Client: The target is the DtxR family iron (metal) dependent repressor from Natronococcus.

Target sequence: MTTVAMEDYLKAIYHGQQETDGRVQTSAVAAHLGVSLPSVSAMFRRLEHRGLVEHQKYRGVTLTAEGQQIAVETVRHCLLLEAYLTKFLDHPDQAAHKEADQLEHHISEKFAEQIRDALDDQ

Starting nanobody, numbered sequentially: QVQLVESGGGLVQAGGSLRLSCTASGRTSGILLMAWFRQAPGKEREFLATVRVLIDRTYYMDSVKGRFTISRDKGKNTVYLQMDSLKPEDTAVYYCTADVDEPGLTRYWGQGTQVTVSS

Predicted structure:
Amino acid sequence: MTTVAMEDYLKAIYHGQQETDGRVQTSAVAAHLGVSLPSVSAMFRRLEHRGLVEHQKYRGVTLTAEGQQIAVETVRHCLLLEAYLTKFLDHPDQAAHKEADQLEHHISEKFAEQIRDALDDQ
Amino acid sequence: QVQLVESGGGLVQAGGSLRLSCTASGRTSGILLMAWFRQAPGKEREFLATVRVLIDRTYYMDSVKGRFTISRDKGKNTVYLQMDSLKPEDTAVYYCTADVDEPGLTRYWGQGTQVTVSS
């Protein structure tokens, strides 16, 4: 089982991999999520124990295939929710992003499909 | 399936400007993100900028922020990279990507377009 916190970390690692050679350091995730370095280190160990990240030489982590699967699905849900809130419910961009970040962990794939269908009907 | 074709690369003097285009075809209604990467000879591929297609929100790496601008043509499946104040270090093959709304958020890549900045 992945928790909301685990998904937030996996998403942060996924985004951070674009900015590096694929390795993401504790400090980068701490800055992104606004949490302490020890908290990030503890979560990296938990994610590694569950097979969702791997440590790379010296410092930092990369996502495993399973970790990436979870991360990209969370990202996909966020992007769909943001678009729906912005286009159909007239949320300002920042409010839509904030709401989507909260909701992304809790929607089913069926619901995501319904959002996509509504967006396609435009 | 989505297919991407980059164009607009070429030879340009340092300090000059160049505008790259990337046109998507196929199942383009499912595109959620489009992005630009580059790869210089002997180097790893480097992410540069992205746009969230459905809401036109952009993000840039610090290395290109202020010099490069990603934009879209409304009503077309085309994304642009405007590159200003070019340096010899910007010499690379530039690639366009699209991330598609499907399980795994599949990333499609274009063939690349060469940009060469002479001193």

Consultant: All structures and outcomes here are computed predictions, not measurements.

Client: What does D101Y+G104I do in the nanobody's CDR3?

Consultant: Predicted affinity is far lower, so the start remains the running best. Binder D101 normally forms salt bridges with target R76 and R116 and rests against L80, while the backbone of binder G104 hydrogen-bonds to target E73. The variant has no reliable placement. Lost charge or added bulk could be responsible.

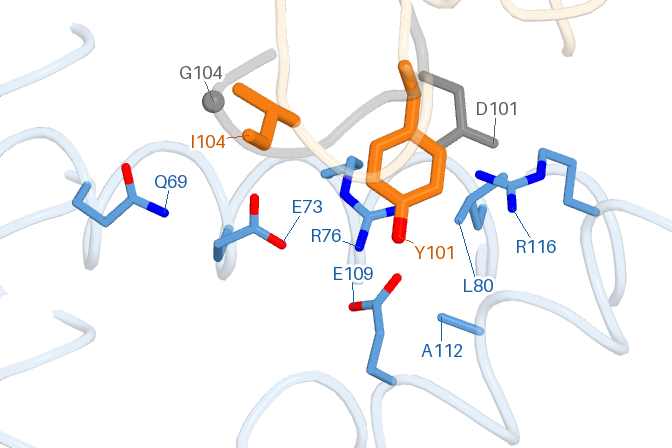
D101Y+G104I laid onto the earlier pose near target E73, R76 and R116, with old side chains gray, new ones orange and target residues blue. In every panel, a dashed line is a polar contact in that particular model; the description keeps to bonds found in a majority of the models.

Client: And R52P+D101S?

Consultant: It scores far below the running best, with no trustworthy pose. In CDR2, R52 lies against target L79 and pairs with E82, so this round removes salt bridges from both CDR2 and CDR3. Proline may also distort the backbone.

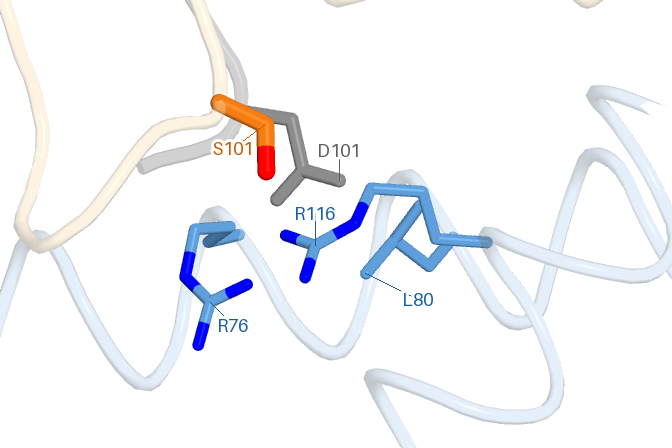
D101S laid onto the earlier pose, beside target R76, L80 and R116.

Client: What about I55S+R57Y, both in CDR2?

Consultant: The predicted effect is negative. Binder I55 covers target E82, A83 and T86, whereas the smaller serine reaches only E82. Binder R57 makes a salt bridge to target E82 and a hydrogen bond to the D93 backbone, but tyrosine merely grazes that area. CDR3 also loses some packing. An uncharged ring plausibly suits this acidic patch less well.

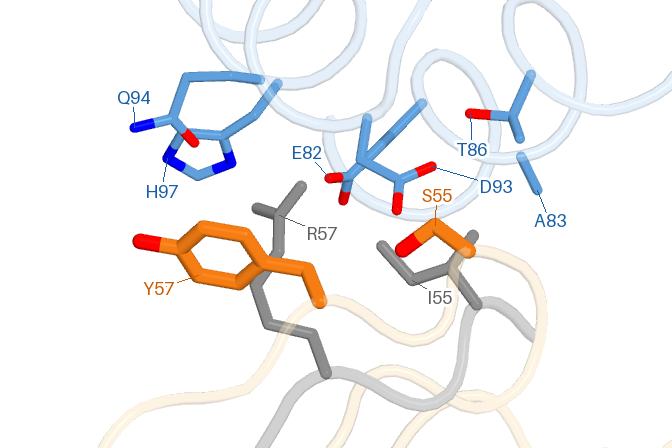
I55S+R57Y with target E82, A83, T86 and D93.

Client: How does R52F+L54W fare?

Consultant: It is far inferior by the score. In the running best, CDR2's L54 sits against target A83. Phenylalanine at binder 52 cannot keep the salt bridge to target E82, and two large rings may crowd the helix, though the pose is too uncertain to tell.

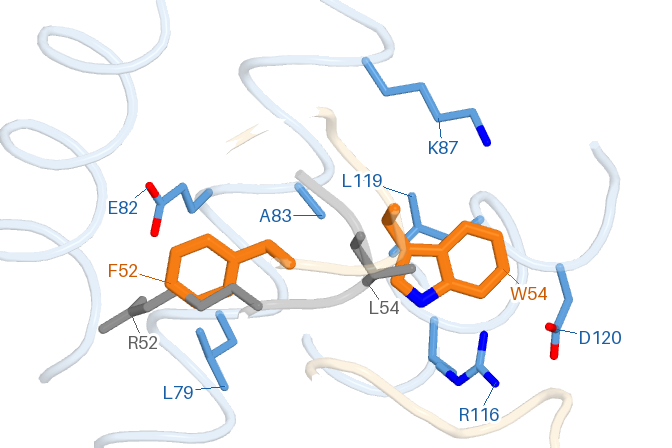
R52F+L54W near target L79, E82, A83 and L119.

Client: What happens with R57K+D101G?

Consultant: It scores about level with the running best and is not carried forward. Binder K57 only brushes target D93, and binder G101 only brushes target R76, so both positions lose their salt bridges. Binder L32 takes over from L105 against target R76. The contacts don't explain why these losses cost so little.

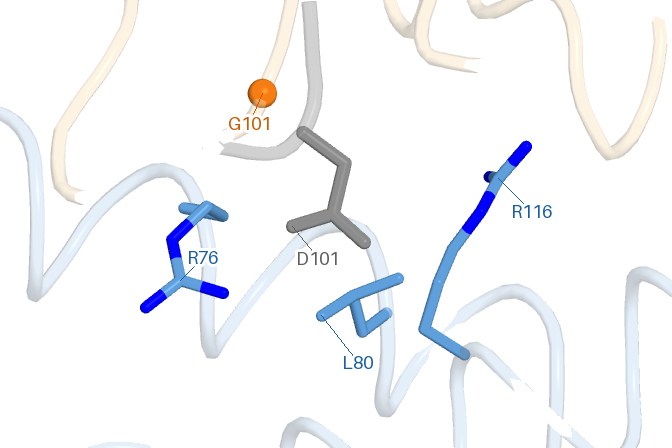
D101G with target R76, L80 and R116.

Client: And R52W+I55R?

Consultant: Predicted affinity is much lower, and no dependable pose emerges. Tryptophan gives up the salt bridge to target E82, while arginine puts a long, charged chain where isoleucine fits against target A83 and T86. Crowding by either replacement is a reasonable guess.

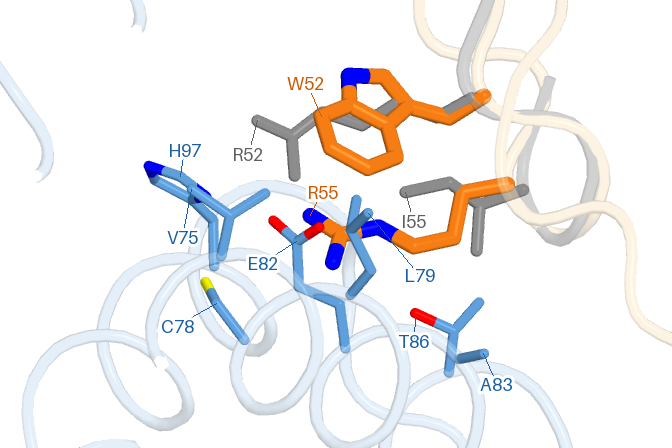
R52W+I55R laid onto the earlier pose, near target L79, E82, A83 and T86.

Client: What does I55L+D99L give?

Consultant: A large negative predicted effect. The binder can no longer be placed reliably, although CDR3's D99 has only a glancing contact with target Y14 to lose. Leucine branches differently from isoleucine and might fit target E82, A83 and T86 less well, but the contacts offer no clear explanation.

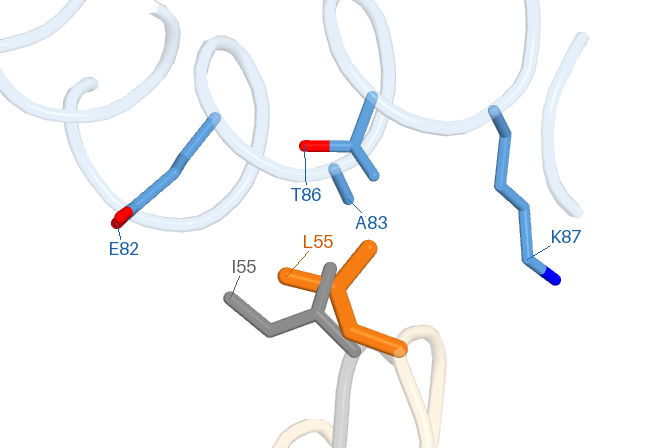
I55L beside target E82, A83, T86 and K87.

Client: How about R57N+P103N?

Consultant: That scores far below the running best, and its pose is unresolved. Asparagine at binder 57 lacks the reach and charge that arginine brings to target E82. CDR3's P103 hardly meets target E73, though replacing a proline could loosen the loop.

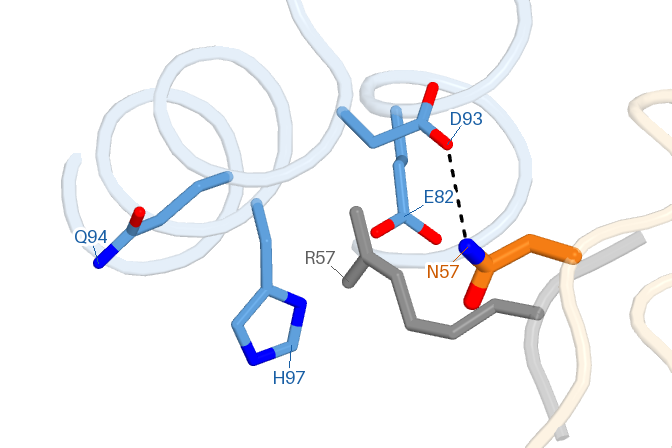
R57N with target E82, D93, Q94 and H97.

Client: And R57K+D99N?

Consultant: Predicted affinity is essentially unchanged, so the running best stands. Neither new side chain holds a steady target contact, and the links from binder 57 to target E82 and D93 disappear. Lysine is again tolerated, which suggests that positive charge near this acidic patch may matter more than a particular salt bridge.

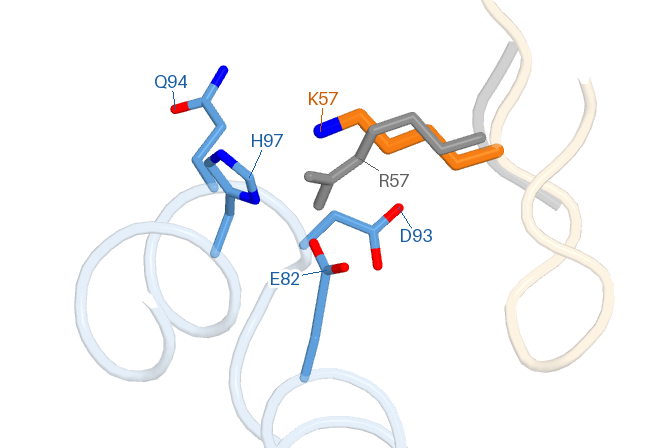
R57K near target E82, D93, Q94 and H97.

Client: What comes of R52Q+R107W?

Consultant: The variant is far inferior by the score and has no convincing placement. Glutamine removes the charge pairing with target E82, and tryptophan adds a bulky ring where CDR3's R107 skims target Y14 and Q18. Their effects can't be separated.

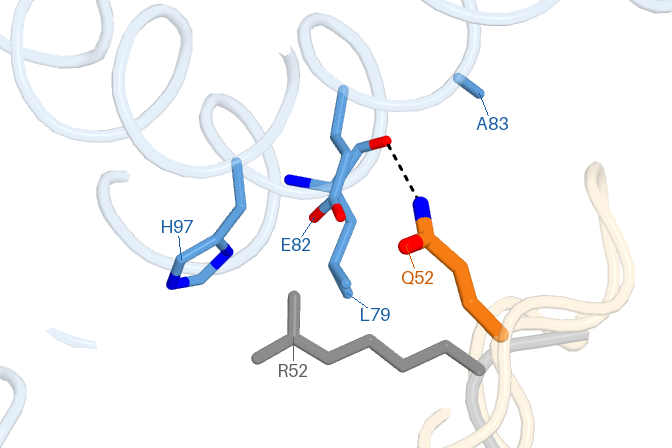
R52Q beside target L79, E82, A83 and H97.

Client: How does R52N+L54Y do?

Consultant: Predicted affinity is higher, and this becomes the running best. Binder N52 loses the salt bridge to target E82 and only grazes L79. Binder Y54 keeps leucine's contact with target A83, extends to L119 and D120, and hydrogen-bonds to D120. Binder R57 now also lies against target E82, while CDR3 loses packing with target V75 and L80. Tyrosine's ring and hydroxyl seem suited to this partly nonpolar, partly acidic surface, but the credit belongs to the pair.

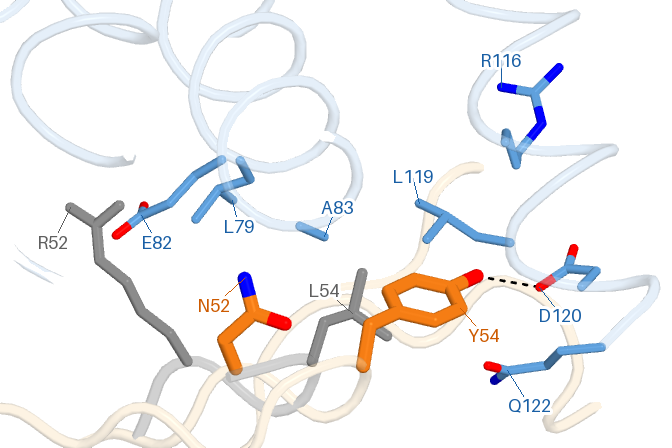
R52N+L54Y with target L79, E82, A83, L119 and D120.

Client: From there, what does R57S+D101E do?

Consultant: The predicted effect is strongly negative, with no reliable pose. In the running best, binder R57 forms salt bridges with target E82 and D93 and a hydrogen bond with T86, a network serine is unlikely to span. Glutamate at binder 101 keeps the charge facing target R76 and R116, though its extra length may alter the fit.

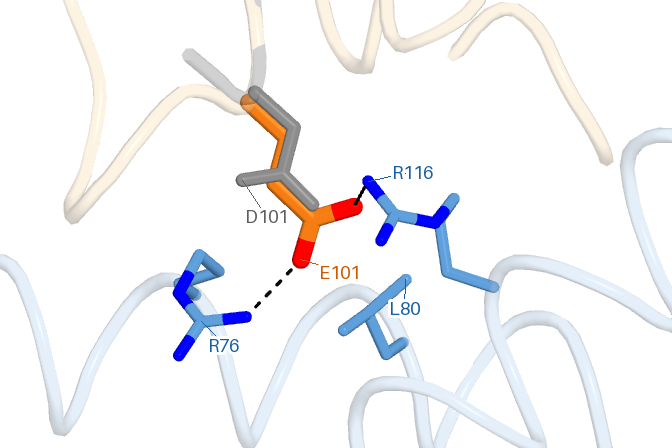
D101E near target R76, L80 and R116.

Client: And Y54L+D99L?

Consultant: It ties roughly with the running best and isn't kept. Binder L54 retains only target A83, giving up L119 and D120. Binder L99 lightly meets target Y14, V75 and L79, where aspartate has no steady contact, and the framework gains contacts with target Q18 and E19 while losing D21. So tyrosine is dispensable in this combination, and D99L is not always harmful.

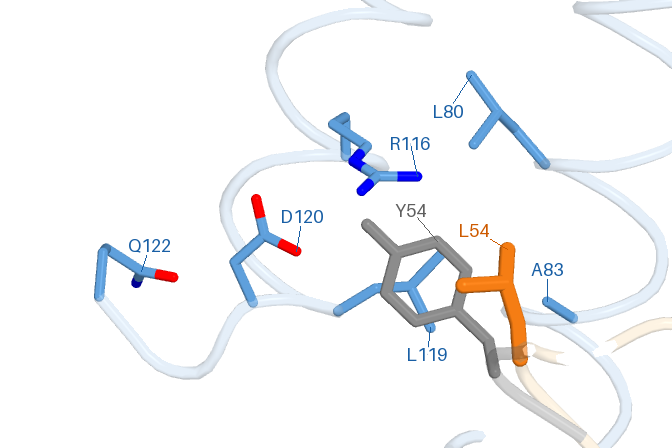
Y54L with target A83, L119 and D120.

Client: What about N52S+R107Q?

Consultant: The predicted effect is neutral, and the running best stays. Serine drops the faint contact between binder 52 and target L79. Glutamine at binder 107 preserves the hydrogen bond that arginine now makes to target Q18, so that bond appears not to need a charge. Elsewhere, CDR3 regains target E73 and V75, and binder Y54 loses packing with target D120.

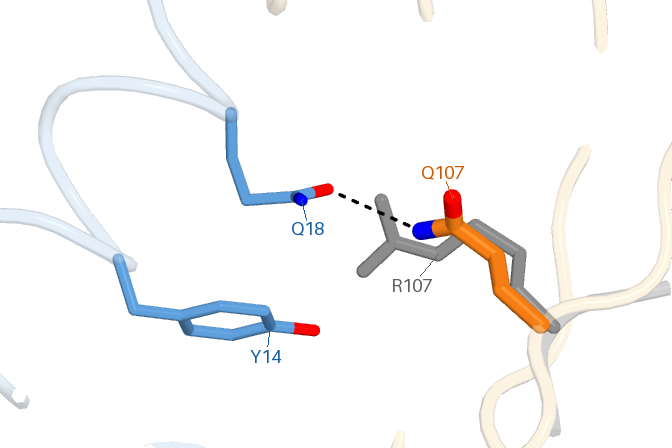
R107Q beside target Y14 and Q18.

Client: How does L33F+Y54R turn out?

Consultant: It scores far below the running best, without a credible pose. CDR1's L33 rests on target L79, where phenylalanine may be too bulky. Arginine at binder 54 could in principle pair with target D120, but it would also bring positive charge near target R116. Either replacement could be responsible.

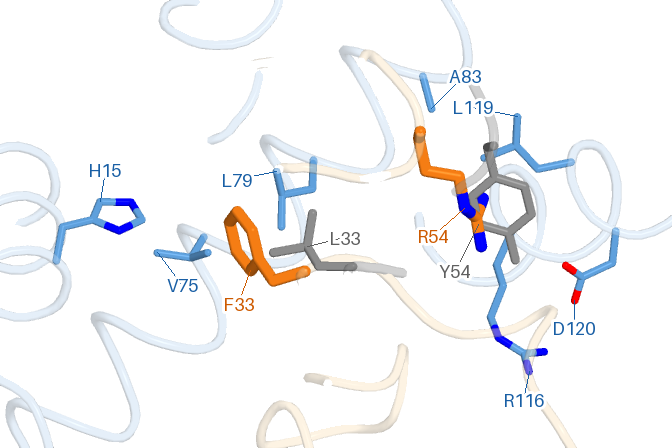
L33F+Y54R near target L79, A83, R116 and D120.

Client: And L33E+I55S?

Consultant: It is superior by the score and becomes the running best. Binder E33 still leans on target L79, presumably through its carbon stem. Binder S55 gives up target A83 and T86 but hydrogen-bonds to E82 and contacts D93, so a small hydroxyl seems to suit these acids. Binder Y54 trades target D120 for K87, while binder L32 and R57 gain packing with target L80 and H97 respectively. The earlier setback with I55S may therefore reflect its partner R57Y or the different background, though no round isolates serine.

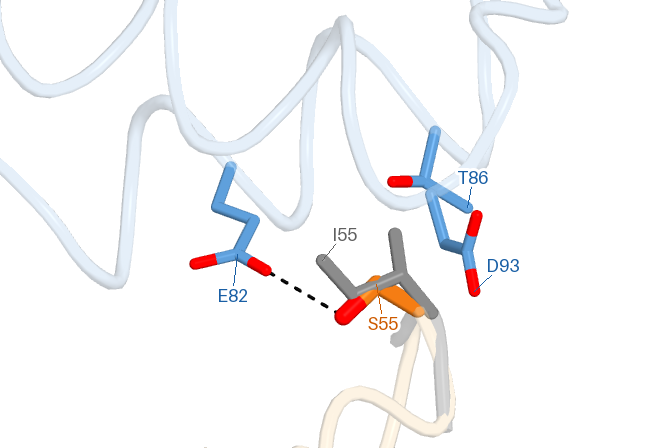
I55S with target E82, T86 and D93, the old binder laid onto the new pose.

Client: What follows from R57T+D101N?

Consultant: Predicted affinity is far lower. Binder T57 hydrogen-bonds to target E82 but lacks arginine's salt bridge and its contacts with target H97. Binder N101 hydrogen-bonds to target R76 and touches R116, losing both salt bridges and the L80 contact. Neutral hydrogen bonds appear to be a poor substitute when both charges go together.

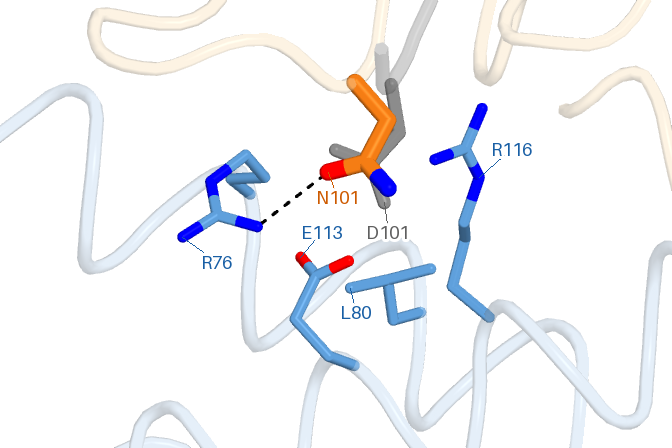
D101N beside target R76, L80 and R116.

Client: And G30D+S55R?

Consultant: That is far inferior by the score, and its placement is uncertain. CDR1's G30 has no steady target contact, though aspartate could change the loop's shape. Arginine at binder 55 looks complementary to target E82 and D93, yet may be too large for the space where serine bonds to E82. That would fit the earlier round containing I55R.

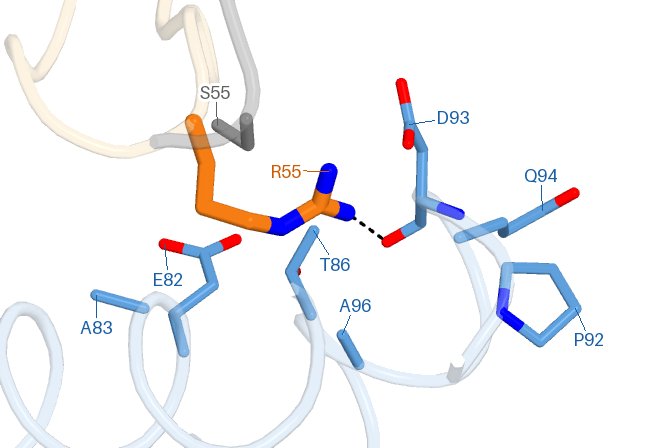
S55R near target E82, T86 and D93.

Client: Which design is best overall?

Consultant: The one carrying L33E+R52N+L54Y+I55S. It scores far above the start, and its predicted interface is moderately confident.

Final sequence: QVQLVESGGGLVQAGGSLRLSCTASGRTSGILEMAWFRQAPGKEREFLATVNVYSDRTYYMDSVKGRFTISRDKGKNTVYLQMDSLKPEDTAVYYCTADVDEPGLTRYWGQGTQVTVSS

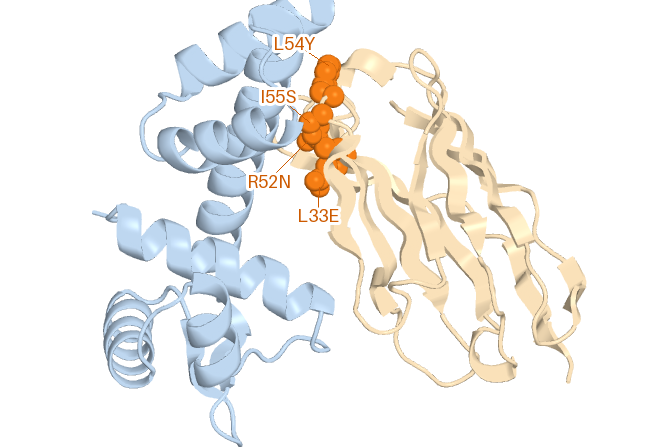
The final complex, with the target pale blue, the binder pale orange and the side chains that differ from the start as orange spheres.

Client: What does this target want from a binder?

Consultant: The predictions favor matching charges on either side of a nonpolar patch. Binder R57 pairs with target E82, and binder D101 with target R76 and R116. Between them, binder L32 and E33 cover target L79, with L32 also reaching L80. Binder L105 lies along target R76, while binder F47, Y59, M61 and R107 meet the target's Q18 and E19 region.

In CDR2, they favor small polar side chains at 52 and 55, both hydrogen-bonding to target E82 in the final model, and tyrosine or leucine at 54 against target A83. Position 57 does best with a positive charge, since every round that removes it scores lower. Aspartate is the safest choice at binder 101, although glycine is tolerated in one pairing.

They disfavor combinations with aromatics or proline at binder 52, arginine at 54 or 55, or neutral residues at both 57 and 101. Because the replacements all come in pairs, each of these single-position preferences remains an inference.